Scientist: A phenylalanine sits amid the helices of this site, on an HTH arsR-type domain-containing protein from Bacteroidota.

The target sequence is: MKPTIQNSIVLFKALSEITRLKIIWLLINIDSKICVSEIIEVLNQPQYNVSKHLRILRKAGLLEESKEGKWVYYYIKETDSEFILHLKKAISIISEKRHGC

The starting minibinder, 92 residues long, is: SAEELARLLVLILLHLFVKAVKLALEEIREYGRAHGKDSAPLEAEVTREARAFVEEYLRRIARPGEDLEALISETGKKIAEFFERAYAKFLQ

This is the structural model for those sequences.
């Protein structure tokens, strides 16, 4: 059995923090990979805090990292998971409505 | 505004919750079919509790003076607890 219930427990724990939600929102709106230094700059938060949140999100299966030379990039995990597809859709709709932010 | 963003983030969590409940109900039904169990009572209980959860949190995001940033953390944690309870019942 592929337990959607167990996946939901993991995913909602990972999403239960405003900084982590902001990271997810950022990555979905950029729709590409972004390096950790750029995430730190946009969020204006200490590197250790951003790195901790990125690790939590990656362990939950929401992000992937890619190493290209000396740079580490993060992007939304490519998957056919219905949860991640709904997350992307919800954020895209809200982003279209938040013009002029 | 920071308040508007926080309200929207709670709405995202509630939207995801509804979708996750629909998937959980499918999982519950499939398990019942595979094991010759009547899943309807558990489906009804999960549906009733999920509806009550959404109604409560929609009221809370509309409430004046609500600490919406704290509510984001609470909403995610309470949703996880919802599924933990559903999973425990699912195993029975």
């Amino acid at each position: 059995m592929k337990p959607t219930i167990q996946n939901s427990i993991v995913l909602f724990k990972a999403l239960s923090e405003i900084t982590r939600l902001k990271i997810i929102w950022l990555l979905i709106n950029i729709d590409s990979k972004i390096c950790v230094s750029e995430i730190i700059e946009v969020l204006n938060q200490p590197q250790y805090n951003v790195s901790k949140h990125l690790r939590i999100l990656r362990k939950a299966g929401l992000l992937e990292e890619s190493k290209e030379g000396k740079w580490v990039y993060y992007y939304i995990k490519e998957t056919d998971s219905e949860f991640i597809l709904h997350l992307k859709k919800a954020i895209s709709i809200i982003s279209e409505k938040r013009h002029g932010c | 505004s920071a308040e508007e963003l926080a309200r929207l983030l709670v709405l995202i969590l509630l939207h995801l919750f509804v979708k996750a409940v629909k998937l959980a109900l499918e999982e519950i039904r499939e398990y019942g079919r595979a094991h010759g169990k009547d899943s309807a009572p558990l489906e009804a209980e999960v549906t009733r509790e999920a509806r009550a959860f959404v109604e409560e949190y929609l009221r809370r995001i509309a409430r004046p003076g609500e600490d919406l940033e704290a509510l984001i953390s609470e909403t995610g944690k309470k949703i996880a607890e919802f599924f933990e309870r559903a999973y425990a019942k699912f195993l029975q």

How do they meet?

Colleague: That phenylalanine, target F12, touches binder L13 and L16 on helix 1 and binder I79 and F83 on helix 3. All structures and outcomes here come from computation, not from experimental measurement. Each step mutates the incumbent, the best binder so far, and is judged against it.

Scientist: What does Y31M do?

Colleague: Computed binding stays about level, so the incumbent stands. Neither tyrosine nor methionine at this helix 1 position keeps a steady contact with the target, which probably explains the indifference.

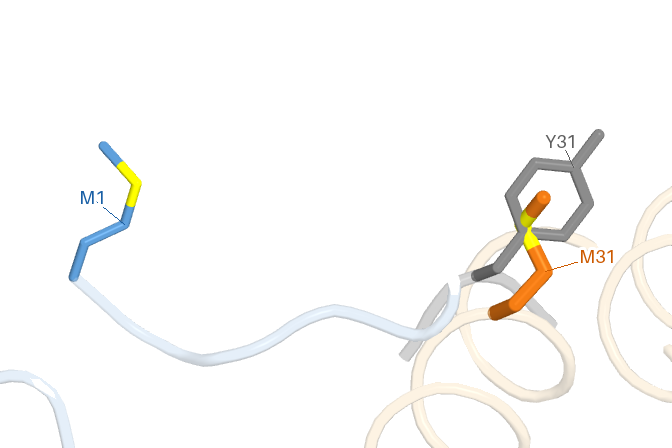
Y31M is shown with target M1, with the old side chain gray, the new one orange and target residues blue. Dashes in these pictures mark polar contacts in a single prediction; a bond that most other predictions lack is treated as absent in the text.

Scientist: And L9A/L13R?

Colleague: That pair is predicted to diminish binding greatly. Both helix 1 leucines rest against target L21, and binder L13 also meets target F12. The variant has no reliable placement. Shrinking one leucine and putting a charge in place of the other plausibly spoils a hydrophobic patch, though their effects can't be separated.

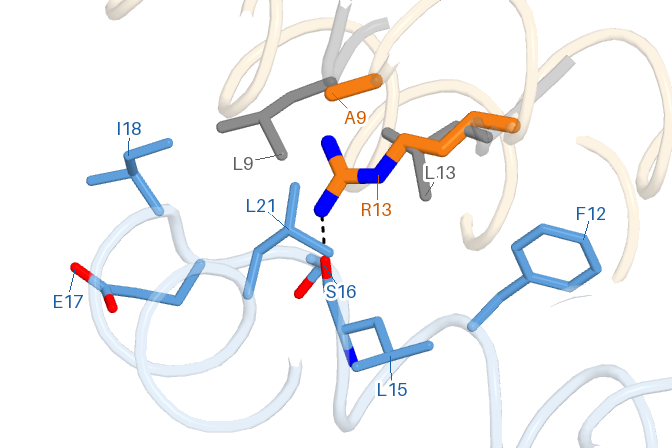
L9A/L13R is shown with target residues including F12, L15 and L21.

Scientist: How does L5E/E27Y fare?

Colleague: Computed binding goes down. On helix 1, L5 only grazes the target, whereas E5 meets target W25 and forms a salt bridge with R98. But binder E27 touches target T4 and hydrogen-bonds to the I5 backbone, while Y27 reaches only target M1. Binder Y87 also stops packing against target Q6. Those losses may outweigh the new bridge.

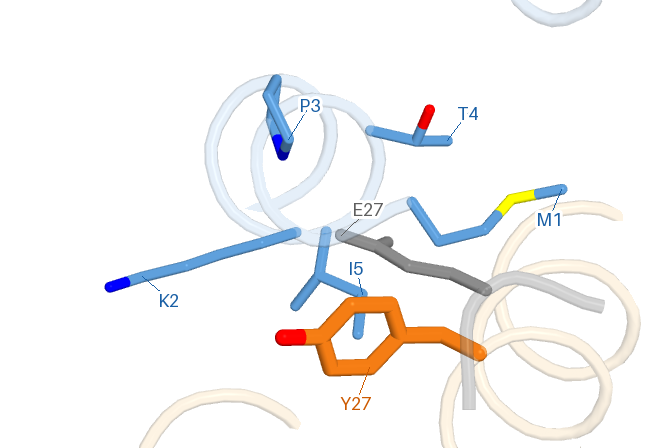
E27Y appears beside target residues M1 through I5.

Scientist: What about E27Y/G76V/I79G?

Colleague: The modelled interaction gets much weaker, with no dependable pose. Besides replacing E27, this alters two helix 3 residues facing target F12. Valine may crowd the spot where G76 skims target F12 and S16, while glycine removes the packing of I79 and may loosen the helix.

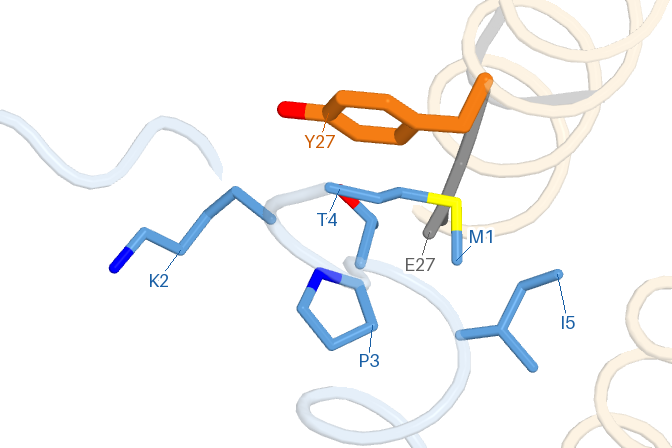
E27Y is overlaid on the earlier design's pose, with target M1 through I5.

Scientist: And L13V/F90I?

Colleague: Predicted binding is essentially unchanged, and the incumbent stays. Binder V13 still reaches target F12 and L21, while I90 on helix 3 largely gives up the contact F90 makes with target I5. Elsewhere, binder F17 gains target F12 and binder S73 loses a hydrogen bond. A smaller aliphatic residue seems tolerable at 13.

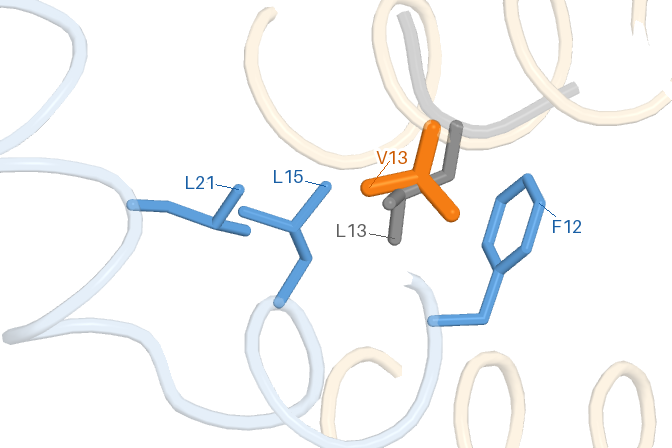
L13V is drawn with target F12, L15 and L21.

Scientist: What happens with L13F/E27I/I79A?

Colleague: It is expected to hurt badly, and the binder can't be placed with confidence. Isoleucine cannot supply the side-chain hydrogen bond from E27 to target I5, and two binder residues touching target F12 change size, one growing and one shrinking. Any of these could contribute.

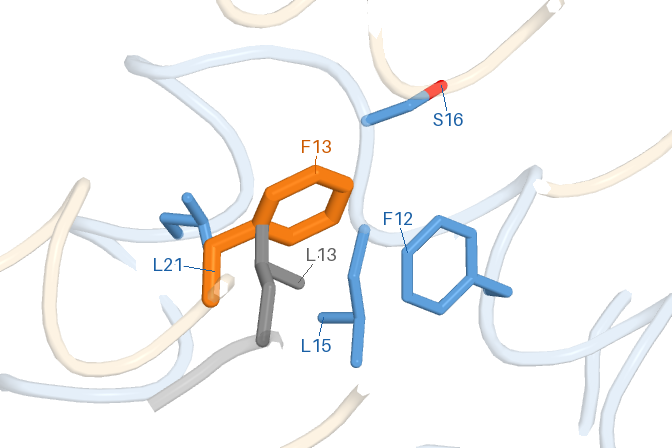
L13F is shown with target F12, L15, S16 and L21.

Scientist: How about L16E/I72M?

Colleague: Computed binding falls steeply. Binder L16 nestles among target F12, F83, H86 and L87; E16 keeps target F83 and hydrogen-bonds to H86 but loses the other two. On helix 3, M72 adds target L21 to the existing I18 contact, yet binder L9 and L13 both lose L21. A carboxylate in such a greasy pocket is probably costly.

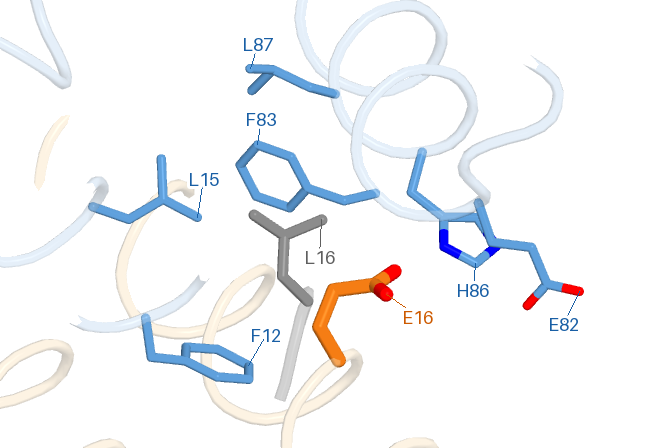
L16E appears with target residues including F12, F83, H86 and L87.

Scientist: And E27Y/I79Q?

Colleague: This is predicted to diminish binding sharply, leaving no trustworthy pose. It removes the glutamate that bonds to the target I5 backbone and puts a polar amide where I79 covers target F12. Both are plausible liabilities, but neither is tested alone.

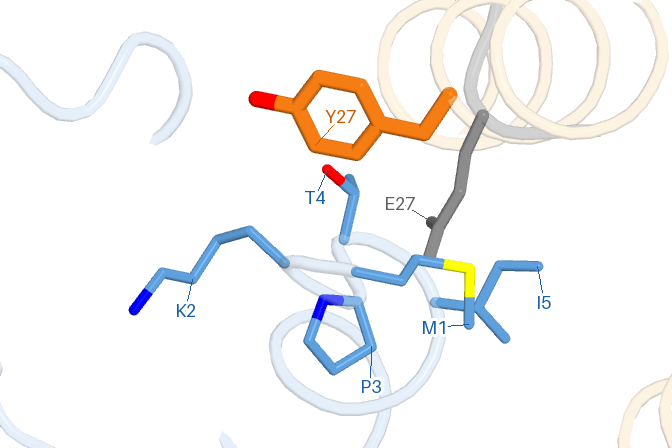
E27Y is laid onto the earlier design's pose, beside target M1 through I5.

Scientist: What does L8Y/L16Y give?

Colleague: A far weaker modelled interaction. On helix 1, Y8 touches target A90 and I91 as well as the I94 that leucine reaches. Y16 keeps target F12 but trades F83, H86 and L87 for L15 and L62. Binder I12 loses target I94 and binder K19 loses target H86, suggesting that the added bulk shifts the helix.

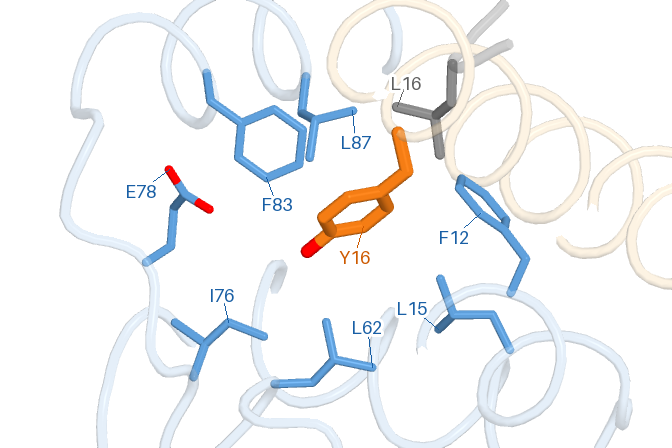
L16Y is drawn with target residues including F12, L15, L62 and F83.

Scientist: And L13Y/L16F/E84D?

Colleague: Computed binding drops a long way, and no convincing pose emerges. Two leucines around target F12 become larger aromatics, which may not fit. On helix 3, E84 lies against target I9 and pairs with K13, a reach that the shorter aspartate might not manage.

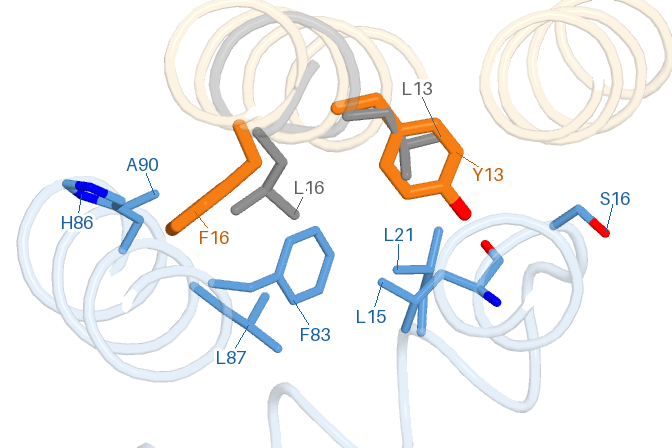
L13Y/L16F is overlaid on the earlier design's pose, with target residues including L21, F83 and L87.

Scientist: What about L13F/E69D?

Colleague: That is expected to hurt. Binder F13 holds target L21 but loses F12, and binder L9 comes off target L21. On helix 3, D69 hardly reaches target I18, where E69 packs. A poorly fitting ring, a shortened acid or both could be responsible. The starting design remains the incumbent.

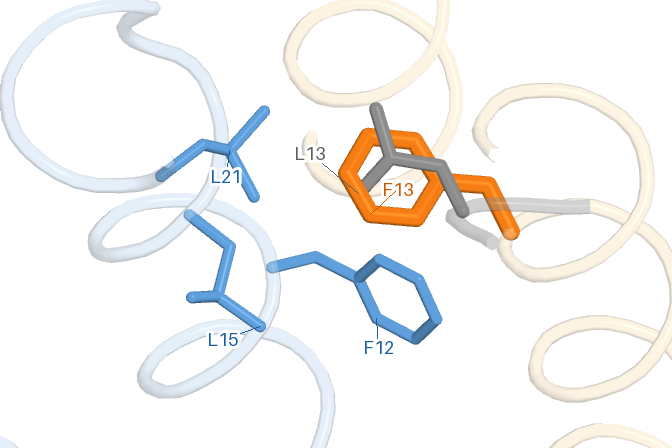
L13F appears with target F12, L15 and L21.

Scientist: How does K19L/L23Y fare?

Colleague: It is predicted to boost binding and becomes the incumbent. Both positions lie on helix 1. Residue 19 touches target H86 either way. L23 meets only target E82, whereas Y23 also reaches target K2 and P3 and hydrogen-bonds to E82. The tyrosine's ring and hydroxyl seem suited to this polar edge, although the step doesn't isolate it.

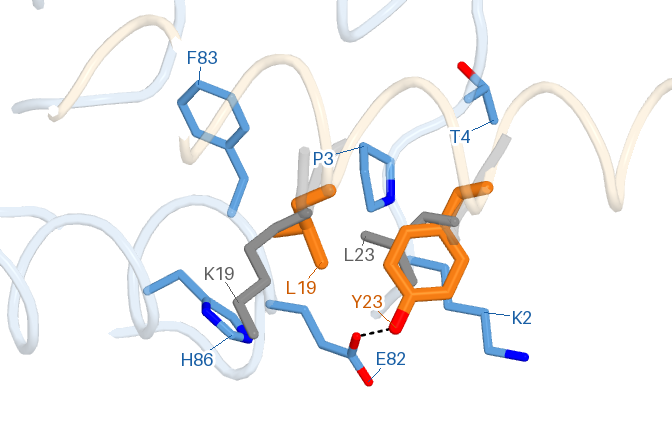
K19L/L23Y is shown with target residues including K2, P3, E82 and H86.

Scientist: And L8K/I12V/L19K on top of that?

Colleague: Computed binding goes up, so this is carried forward, with lysine restored at 19 and still against target H86. Binder K8 keeps target I94 and adds W25, perhaps by laying its long chain along the ring. Nearby on helix 1, V12 meets target A90, I91 and I94, where isoleucine meets only I94. Binder L5 gains target K22 and binder A20 gains target F12, so the helix may sit closer. The credit belongs to the set.

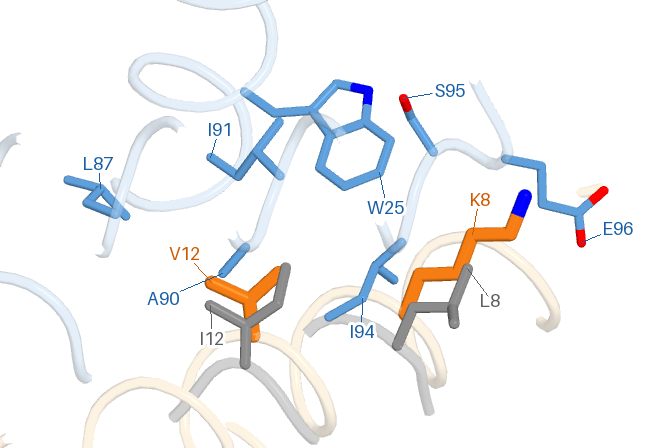
L8K/I12V is drawn with target residues including W25, A90, I91 and I94.

Scientist: What does L16Y do by itself?

Colleague: The modelled interaction gets much weaker, and leucine stays. Tyrosine retains target F12 and F83 but loses H86 and L87. Binder V12 also lets go of target A90 and I94, and binder L5 of target K22. Here one mutation is responsible, probably because the pocket cannot take a large, polar-tipped ring without displacing the helix.

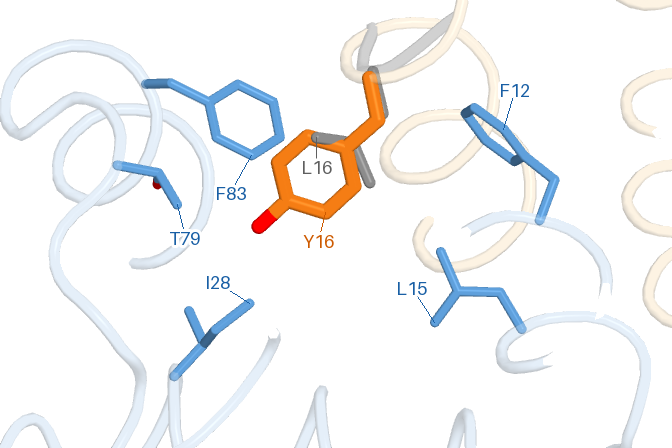
L16Y is shown with the old binder laid onto the new pose, near target residues including F12, L15 and F83.

Scientist: And I72A?

Colleague: This one is expected to help, and it joins the incumbent. Alanine only brushes target I18 and L21, whereas isoleucine packs against I18. However, binder E69 gains a salt bridge with target K22, binder S73 bonds to the target I18 backbone, and binder L13 reaches target L15. Removing bulk apparently lets the neighbours settle in.

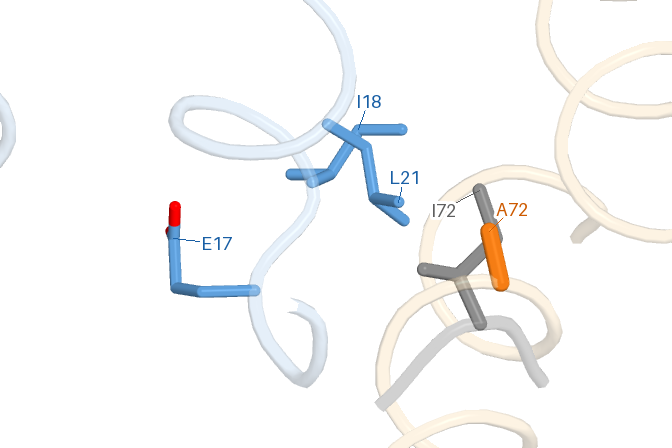
I72A appears with target E17, I18 and L21.

Scientist: What happens with K8F/H15L/A72F?

Colleague: Computed binding goes down sharply, so none is kept. Binder F8 holds target I94 but loses W25, and binder L15 on helix 1 scarcely meets target A90, the histidine's partner. F72 finds no lasting contact, and the links from binder E69 and S73 to target K22 and I18 vanish. That fits a need for little bulk at 72, though all three mutations may matter.

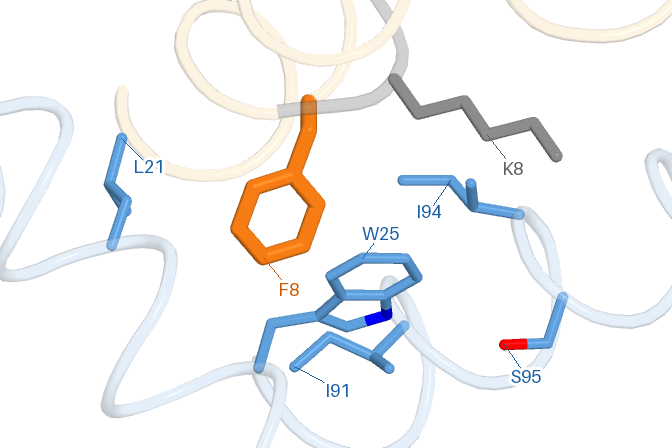
K8F is drawn with target residues including W25, I91 and I94.

Scientist: And E26D/E84P?

Colleague: The pair is predicted to diminish binding severely, with no reliable pose to inspect. In the incumbent, E26 on helix 1 forms a salt bridge with target K2, and E84 forms one with target K13. Aspartate shortens the first residue's reach, while proline removes the second's charge and probably distorts helix 3.

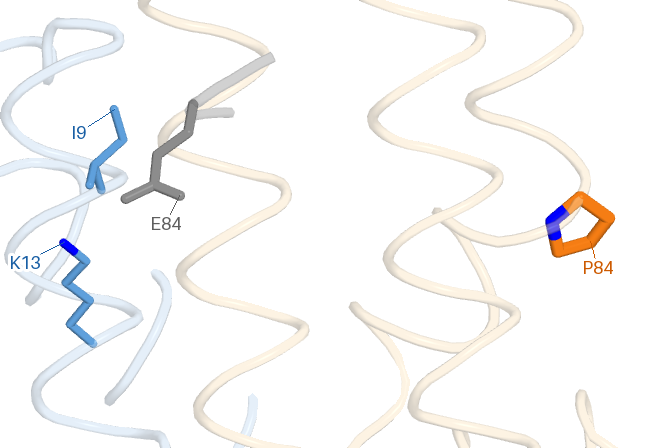
E84P is overlaid on the earlier design's pose, with target I9 and K13.

Scientist: Which design comes out best overall?

Colleague: The one carrying L8K/I12V/L23Y/I72A, whose modelled interaction is far stronger than the start's and whose predicted interface is confident.

Its sequence is: SAEELARKLVLVLLHLFVKAVKYALEEIREYGRAHGKDSAPLEAEVTREARAFVEEYLRRIARPGEDLEALASETGKKIAEFFERAYAKFLQ

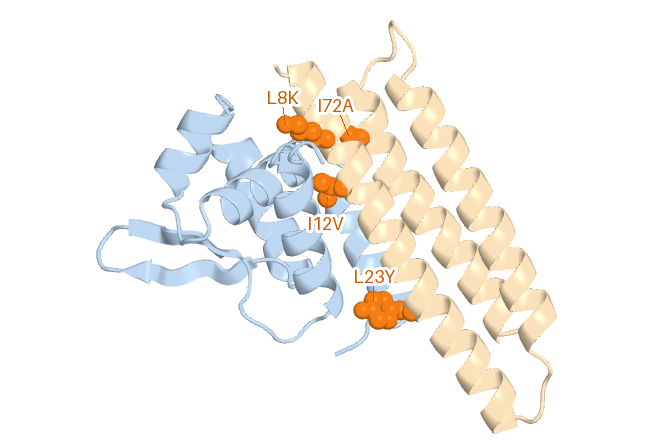
The whole final complex shows the target in pale blue and the binder in pale orange, with side chains that differ from the start as orange spheres.

Scientist: So what does this target want from a binder?

Colleague: The predictions favor a hydrophobic centre around target F12, with binder leucine at 16, leucine or valine at 13, and I79 and F83 opposite them. They favor alanine at binder 72 beside target I18 and, as part of a set, binder V12 facing target A90, I91 and I94 with binder K8 beside target W25.

Around the edge, the favored binder has Y23 hydrogen-bonding to target E82 and H86, and E27 to the target I5 backbone. Its E26, E69 and E84 pair with target K2, K22 and K13 respectively.

The clearest thing to avoid is tyrosine at binder 16. On evidence from combined mutations only, the predictions also disfavor charges or aromatics at 13 and 16, small or polar residues at 79, bulky ones at 72, replacing E27, and proline at 84. Extra contacts at one position count for little when its neighbours lose theirs.